Engineer: This site on a bacterial STAS domain-containing protein mixes exposed hydrophobic side chains with polar loops and a lysine. How does a nanobody cover the greasy parts while satisfying the polar ones?

The target: MTEMFSVDVQEKDGGVVILRTHGYLNNLLGKEIISICEEKIEAGKTHFLIDFKDTQLVNSLGISILLEVIQKLQMVGGALGSFNLSPMVNKTFIIMGLDQYSNVFTDETEAVKAYLN

The starting nanobody: QVQLQESGGGLVQAGGSLRLSCAASGRTFSIEIMGWFRQAPGTEREFVAAIFWSDGSAYYADSVKGRFTISIDKAKNTVYLQMNSLKPEDTAVYYCAAVSNDKDDDGPAYWGQGTQVTVSS

Predicted starting complex, target first:
Amino acid sequence: MTEMFSVDVQEKDGGVVILRTHGYLNNLLGKEIISICEEKIEAGKTHFLIDFKDTQLVNSLGISILLEVIQKLQMVGGALGSFNLSPMVNKTFIIMGLDQYSNVFTDETEAVKAYLN
Amino acid sequence: QVQLQESGGGLVQAGGSLRLSCAASGRTFSIEIMGWFRQAPGTEREFVAAIFWSDGSAYYADSVKGRFTISIDKAKNTVYLQMNSLKPEDTAVYYCAAVSNDKDDDGPAYWGQGTQVTVSS
Repeated sequence: MTEMFSVDVQEKDGGVVILRTHGYLNNLLGKEIISICEEKIEAGKTHFLIDFKDTQLVNSLGISILLEVIQKLQMVGGALGSFNLSPMVNKTFIIMGLDQYSNVFTDETEAVKAYLN
Repeated sequence: QVQLQESGGGLVQAGGSLRLSCAASGRTFSIEIMGWFRQAPGTEREFVAAIFWSDGSAYYADSVKGRFTISIDKAKNTVYLQMNSLKPEDTAVYYCAAVSNDKDDDGPAYWGQGTQVTVSS
């Protein structure tokens, strides 16, 4: 059975981009995320947030693509942040070191406020 | 490339116990996480419990904390779900799931065929 996934993209006032993911974050969803991020970076966006509300499962391969996104954002003075992480997703972030190279926020309000300006 | 086979479902009275098993076969060396999801008729599949293969850290949905225990036997490539103090609300098909990091596998998570648990009042 093929697991469905998708990304809803929302641009907030102040230029912050929110990616709302749905489904399993593996290589396939990771590739979609980095493709979207590359397009928005080319359009001048520098601050990105991932909403994990509807993503309960991740693997290390999908998470490794997020490290690549972080690298690309560092090159343009931007940042990647995340919010609504389940305890399982948070553990994978720690194992892969994402908590050292990106911001993990409690909720959307905190996250958006941090990246305004 | 990973096959999952559940067993141990059945009919049980409220307050009773069941133990589910899920045996993994195939390319099991790449499994990172195993877990259980359940689905009652007319609902979306919901998370129940998961365990990290590497260190045995376990995570539970709030609705089952204190009643269910997930565990692994690495030698048998098997995950277990001990379900105690069962309630009619626990009635569902229980699915085993596995998360893999095999580089040759860009596919979805692996799922078993499911085992029915029915809790009568």

Analyst: Every structure and outcome here is computed, with no binding measured. Numbering runs sequentially along each chain, without an antibody scheme. Mutations are always in the binder, and each design is compared with the reference, the best one so far.

Engineer: What does p.Asp55Gln in CDR2 do?

Analyst: It makes a far poorer predicted binder. Asp55 forms a salt bridge with target Lys91, which neutral glutamine cannot. Lost charge pairing is a plausible cause, but the design has no reliable pose to inspect.

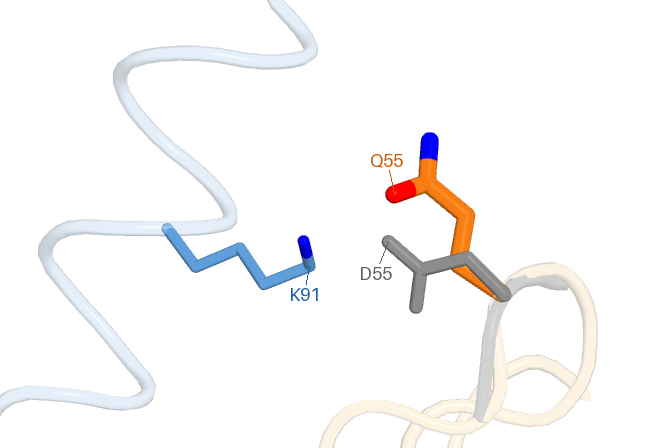
Position 55 and target Lys91 for p.Asp55Gln, with the old side chain gray, the new one orange and target residues blue. These views use one predicted model apiece and draw its polar contacts as dashes; only those that persist from model to model count as bonds in the text.

Engineer: And p.Ser57Gly in CDR2 with p.Lys103Gly in CDR3?

Analyst: That scores far below the reference. Binder Ser57 hydrogen-bonds to target Lys91, while Lys103 grazes target Leu61. Glycines remove both side chains and may loosen the loops, but the resulting pose is uncertain and neither mutation is isolated.

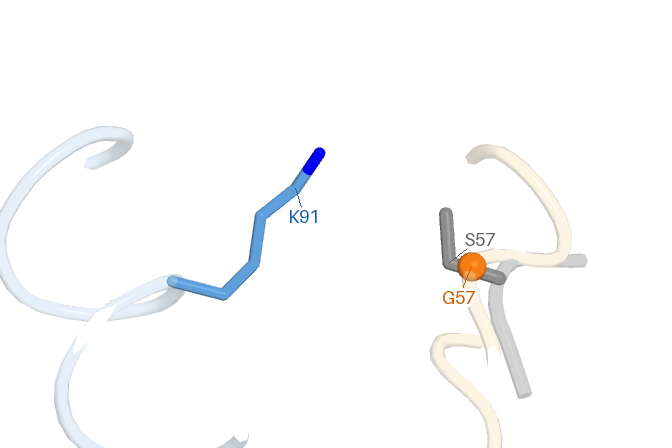
The p.Ser57Gly mutation beside target Lys91.

Engineer: What about p.Ser57Leu with p.Pro108Val in CDR3?

Analyst: Predicted binding is much poorer, with no dependable placement. Leucine lacks the hydroxyl that meets target Lys91, and valine gives up a rigid ring resting against target Glu3. Either could matter.

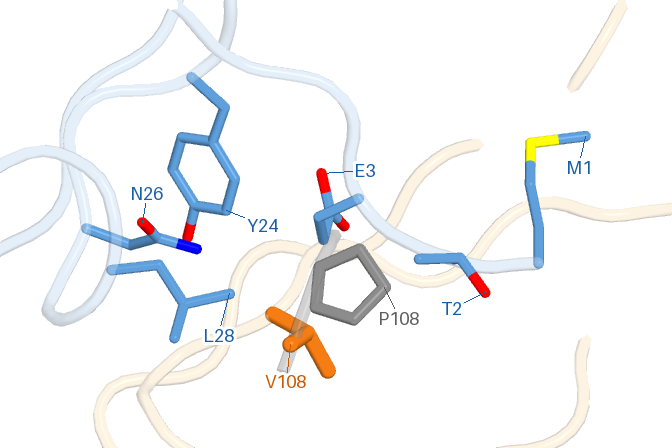
The p.Pro108Val mutation among target Met1, Thr2, Glu3, Tyr24, Asn26 and Leu28.

Engineer: How does p.Glu32Arg in CDR1 fare with p.Ser57Arg?

Analyst: It falls far below the reference. Glu32 hydrogen-bonds to both the side chain and backbone of target Ser60. Arginine cannot accept those bonds, and at binder position 57 it may repel target Lys91. Without a trustworthy pose, these remain inferences.

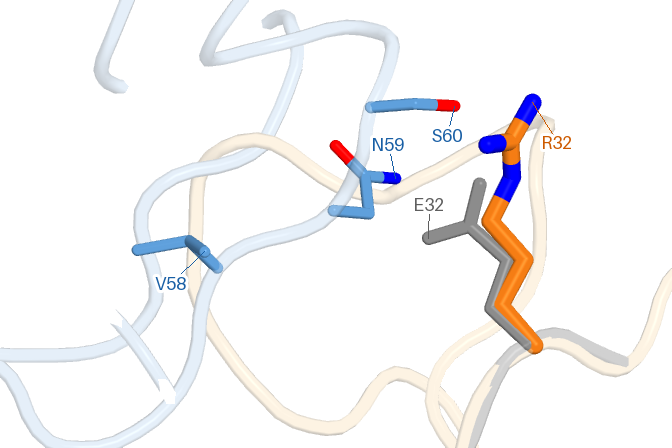
The p.Glu32Arg mutation near target Val58, Asn59 and Ser60.

Engineer: What happens with p.Asn101Met in CDR3?

Analyst: It is a much poorer predicted binder, and its placement is unresolved. Asn101 hydrogen-bonds to target Ser60, and a longer, nonpolar side chain may fit badly at that polar spot.

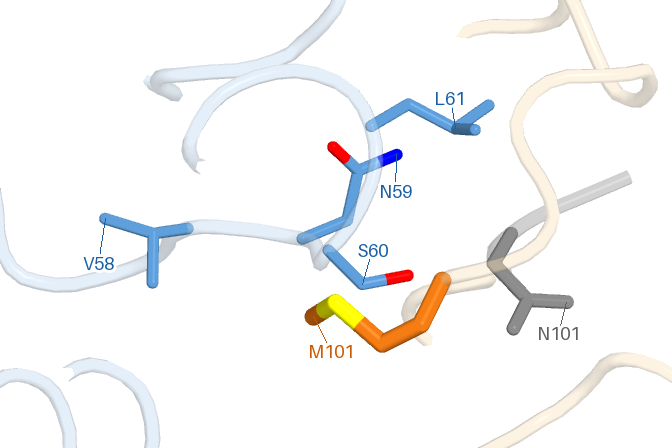
The p.Asn101Met mutation near target Val58, Asn59, Ser60 and Leu61.

Engineer: What if position 55 becomes another acid, with p.Asp55Glu?

Analyst: The design scores below the reference. Glutamate only brushes target Ile95, and both the salt bridge and binder Ser57's hydrogen bond to target Lys91 disappear, although binder Ile33 gains contact with target Met88. Length seems to matter as well as charge, since glutamine is similarly extended.

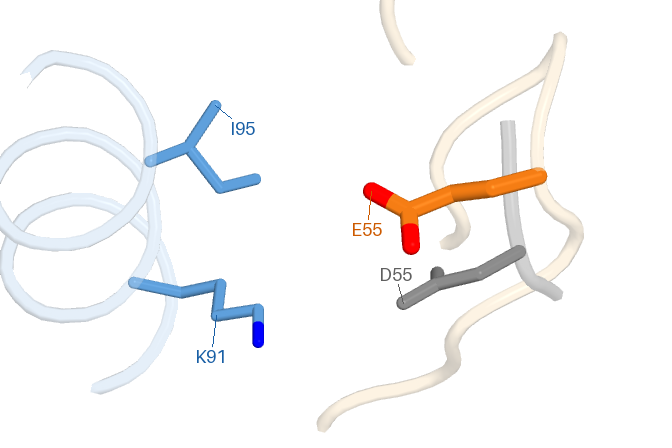
The p.Asp55Glu mutation with target Lys91 and Ile95.

Engineer: And p.Tyr59Trp in CDR2 with p.Asn101Ser?

Analyst: Together they give a poorer predicted binder. Tryptophan keeps tyrosine's contacts with target Pro87 and Lys91, adds a hydrogen bond to the Pro87 backbone and, along with binder Ile33, reaches target Met88. Ser101, however, loses the hydrogen bond to target Ser60 and only skims that area. That loss may outweigh the gains, though the mutations are not separated.

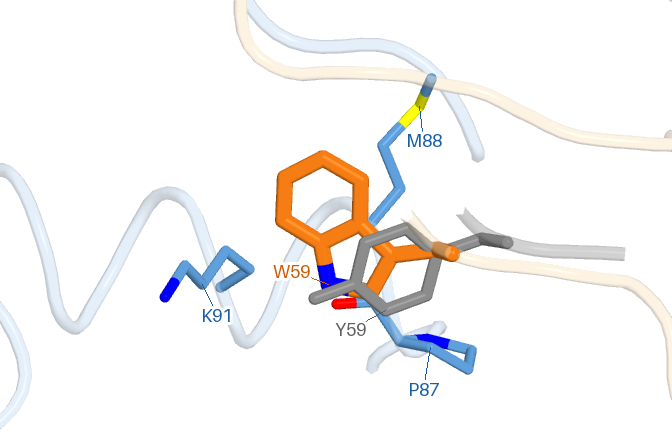
The p.Tyr59Trp mutation with target Pro87, Met88 and Lys91.

Engineer: What comes of p.Ser100Thr and p.Asp106Trp, both in CDR3?

Analyst: The pair scores below the reference. Thr100 preserves the backbone hydrogen bond to target Asn59. Trp106 still lies against target Leu28 but loses aspartate's hydrogen bonds to target Asn26 and Asn27. That makes position 106 the likelier cause, as a bulky ring is a poor substitute for a carboxylate among amides.

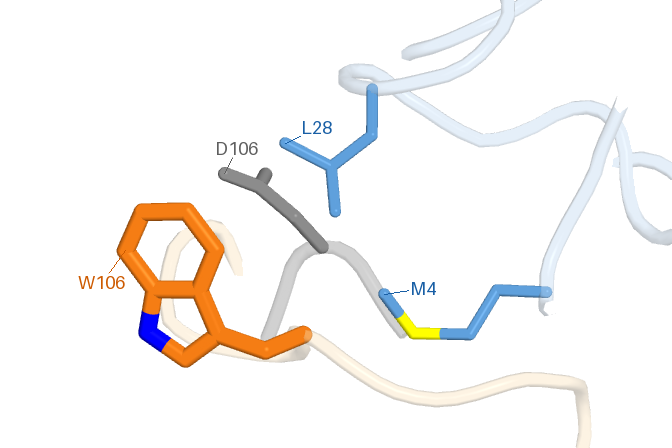
The p.Asp106Trp mutation with target Met4 and Leu28.

Engineer: How about p.Tyr59Pro?

Analyst: This is a better predicted binder and becomes the reference. Proline retains contact with target Pro87 and Lys91 and adds Met88. Binder Ile33, Phe47 and Phe52 gain contacts with target Met88, Pro87 and Thr92, respectively. The compact ring may let this helix nestle closer, apparently outweighing the loss of binder Ser57's hydrogen bond to target Lys91.

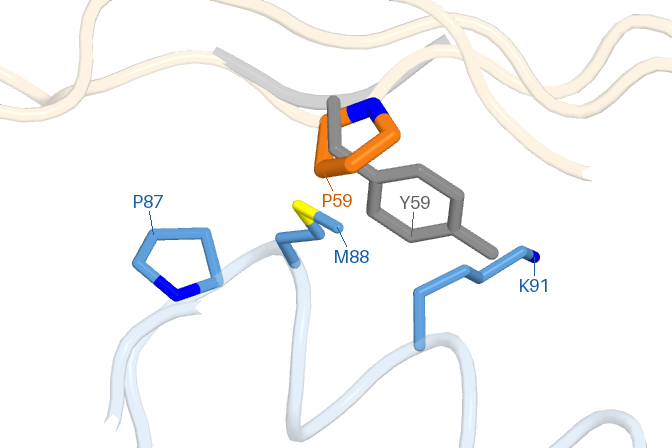
The p.Tyr59Pro mutation with target Pro87, Met88 and Lys91.

Engineer: With Pro59 carried forward, what does p.Phe52Thr in CDR2 do?

Analyst: It drops far below the reference and yields no credible pose. Phe52 lies across target Lys91, Thr92 and Ile95. Threonine is probably too small and polar to cover that stretch of helix.

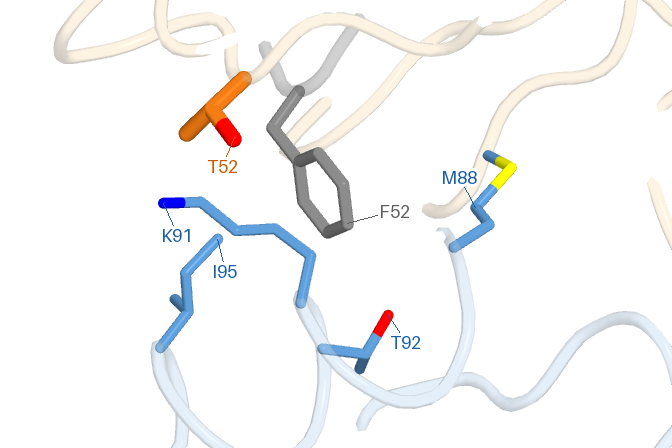
The p.Phe52Thr mutation with target Met88, Lys91, Thr92 and Ile95.

Engineer: And p.Ile33Met in CDR1 with p.Ser100Gln?

Analyst: The design scores above the reference and replaces it. Met33 touches target Met88 as isoleucine does, and Gln100 keeps the backbone hydrogen bond to target Asn59. Around them, binder Phe52, Val99 and Asn101 gain contacts with target Met88, Leu57 and Leu61, respectively. Binder Ala50 and Pro59 ease away from target Met88, and Asp106 from target Leu28. A repacked interface may explain the gain, but neither mutation can be credited alone.

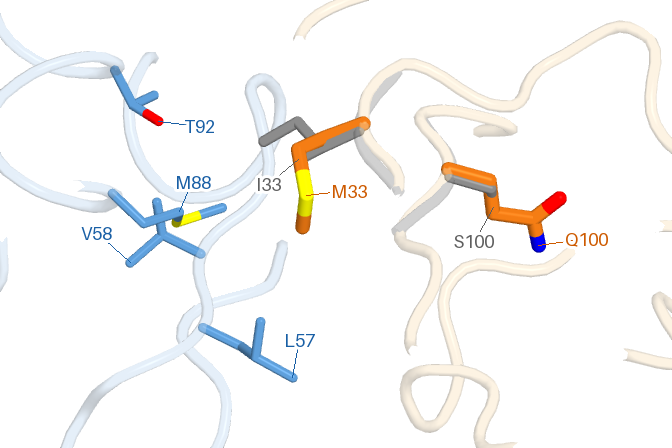
The p.Ile33Met and p.Ser100Gln mutations with target Leu57, Val58, Met88 and Thr92.

Engineer: On the reference with Met33, Pro59 and Gln100, what about p.Gly107Thr in CDR3?

Analyst: Predicted binding is poorer. Gly107 hydrogen-bonds through its backbone to target Asn26, whereas threonine makes no lasting contact. Neighboring Asp106 also loses hydrogen bonds to target Asn26 and Asn27. The loop may need a shape that glycine adopts most easily.

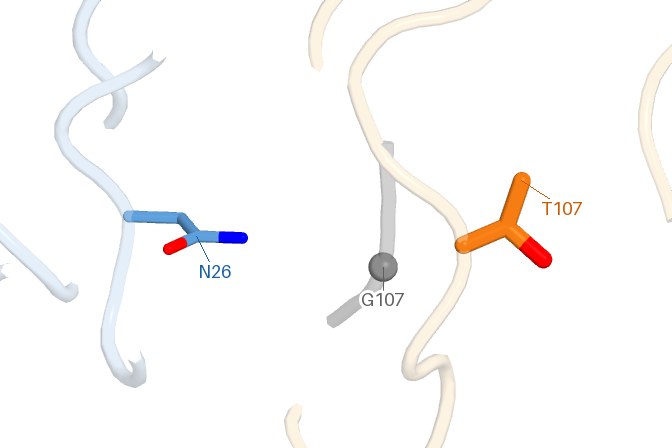
The p.Gly107Thr mutation beside target Asn26.

Engineer: How do p.Ala50Thr and p.Phe52Tyr fare together in CDR2?

Analyst: They score below the reference. Thr50 contacts target Met88 more fully than alanine. Tyr52 keeps target Lys91 and Ile95 but trades packing against Met88 for hydrogen bonds to its backbone and to target Thr92. The contacts do not readily explain the decline, though burying hydroxyls can cost more than their bonds repay.

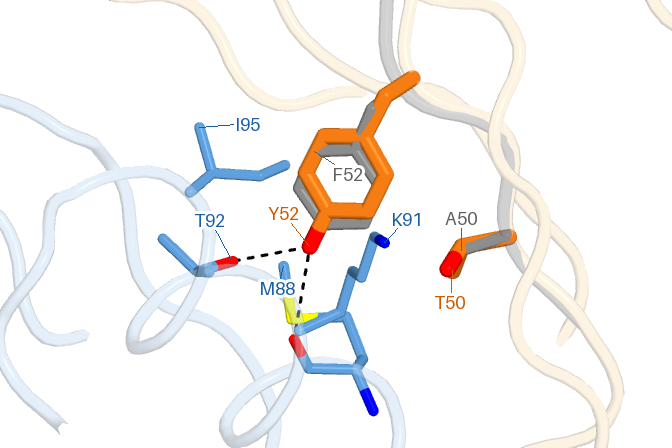
The p.Phe52Tyr and p.Ala50Thr mutations with target Met88, Lys91, Thr92 and Ile95.

Engineer: What about p.Val99Ile with p.Pro108Ile in CDR3?

Analyst: That is a far poorer predicted binder. Ile99 keeps valine's contacts with target Tyr24, Leu57 and Asn59, and Ile108, like proline, makes only glancing contact. Binder Phe47 gains a backbone hydrogen bond to target Gln56, but Asn101 loses target Leu61, and Asp106 loses packing against target Asn26 and its bond to the Asn27 backbone. Either mutation may distort CDR3.

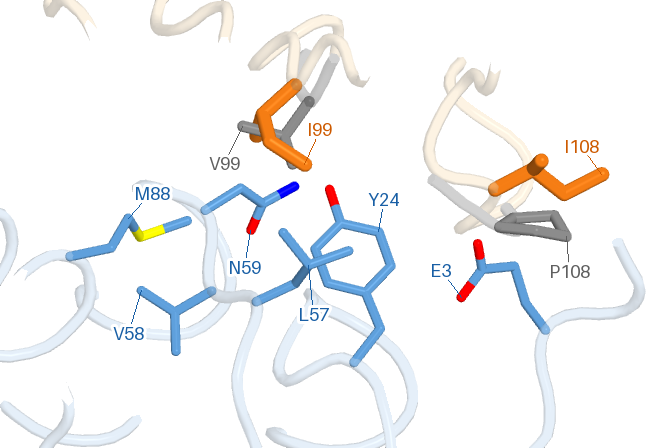
The p.Val99Ile and p.Pro108Ile mutations with target Glu3, Tyr24, Leu57, Val58, Asn59 and Met88.

Engineer: And p.Glu32Thr with p.Phe52Tyr?

Analyst: This lands far below the reference. Tyr52 makes the same contacts as before, but short Thr32 loses glutamate's hold on target Asn59 and Ser60. Binder Ser57 and Asn101 lose target Lys91 and Leu61, respectively, and binder Glu44 approaches the like-charged target Asp54. The steeper fall than in the other Tyr52 design points to Glu32, without isolating it.

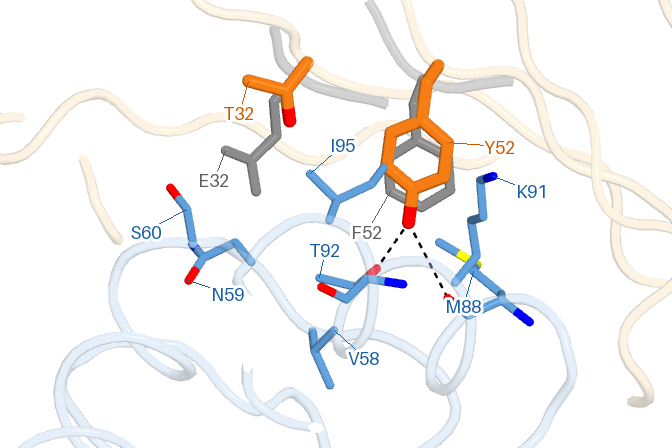
The p.Phe52Tyr and p.Glu32Thr mutations with target Val58, Asn59, Ser60, Met88, Lys91, Thr92 and Ile95.

Engineer: What does p.Ser57Arg do alongside p.Gly107Arg?

Analyst: It gives a much poorer predicted binder, with no settled pose. Binder Ser57 rests against target Lys91, and Gly107 bonds to target Asn26. Charge repulsion at the first site and crowding at the second are both possible.

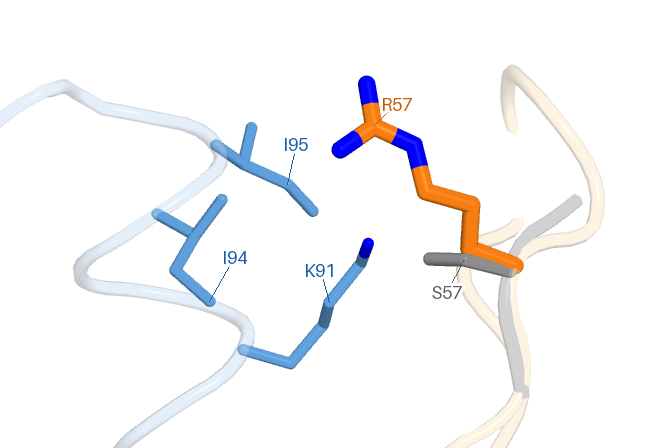
The p.Ser57Arg mutation near target Lys91, Ile94 and Ile95.

Engineer: And p.Gly107Tyr alone?

Analyst: It scores far below the reference. Tyrosine only grazes target Tyr24 and Asn26, and the backbone hydrogen bonds to Asn26 from binder positions 106 and 107 vanish. As with threonine, adding a side chain appears to disturb the loop.

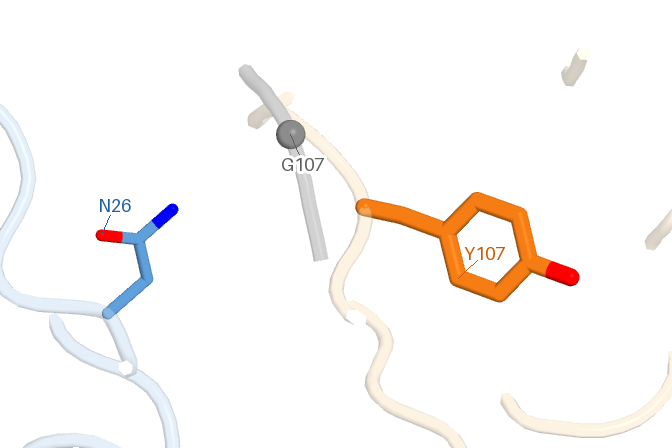
The p.Gly107Tyr mutation beside target Asn26.

Engineer: What about p.Asp106Glu?

Analyst: It scores about level with the reference, which stays. Aspartate hydrogen-bonds to target Asn26, Asn27 and Asn59 and touches Leu61, while glutamate bonds to Asn27 and leans on Leu28. Binder Pro108 gains target Met4, Asn101 loses target Leu61, and Glu44 nears target Asp54. The contacts do not clearly explain the tie, but either acid seems acceptable.

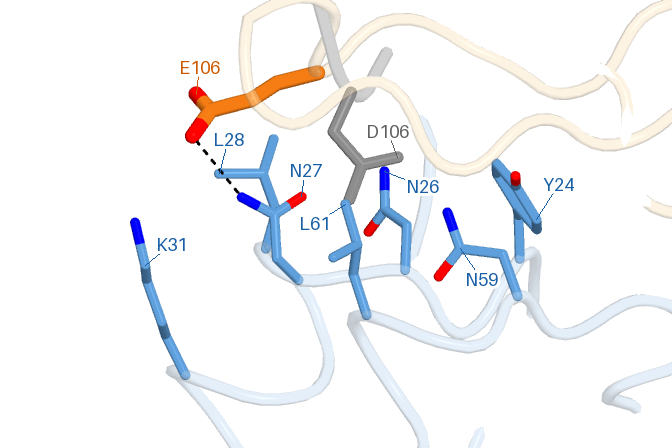
The p.Asp106Glu mutation with target Tyr24, Asn26, Asn27, Leu28, Lys31, Asn59 and Leu61.

Engineer: Which design is best overall?

Analyst: The one carrying p.Ile33Met, p.Tyr59Pro and p.Ser100Gln. It is a far better predicted binder than the start, with a confidently modelled interface.

Its sequence: QVQLQESGGGLVQAGGSLRLSCAASGRTFSIEMMGWFRQAPGTEREFVAAIFWSDGSAPYADSVKGRFTISIDKAKNTVYLQMNSLKPEDTAVYYCAAVQNDKDDDGPAYWGQGTQVTVSS

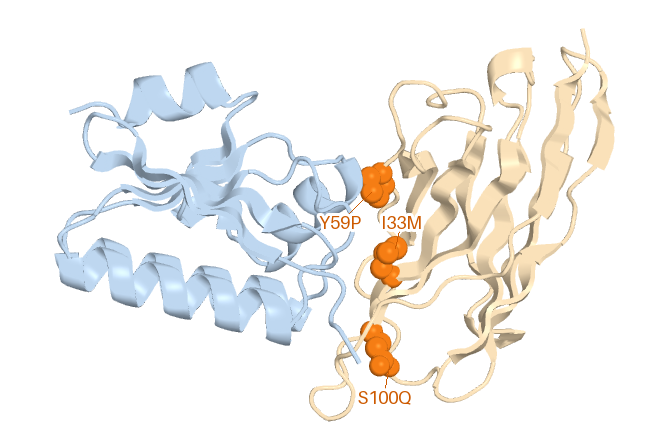
The whole final complex, with the target pale blue, the binder pale orange and side chains that differ from the start as orange spheres.

Engineer: So what does this target want from a binder?

Analyst: The predictions favor nonpolar cover for the target helix bearing Pro87, Met88, Lys91 and Ile95. The binder supplies it through Phe52, compact Pro59 and framework Phe47, with Met33 favored in combination with Gln100. Binder Val99 and framework Phe37 and Trp111 cover target Leu57.

On the polar side, they favor binder Glu32 facing target Ser60, a backbone bond from position 100 to target Asn59, and an acid at 106 followed by Gly107 along target Asn26 and Asn27. Asp55 and Asn101 fare better than their replacements in the starting design, although their original polar bonds are absent from the final model.

They disfavor shrinking Phe52, lengthening Asp55 or giving position 107 a side chain. Replacing Ser57 or Pro108, or adding hydroxyls near target Met88, also fares poorly, though only paired mutations support that. Extra contacts alone do not ensure a better predicted binder.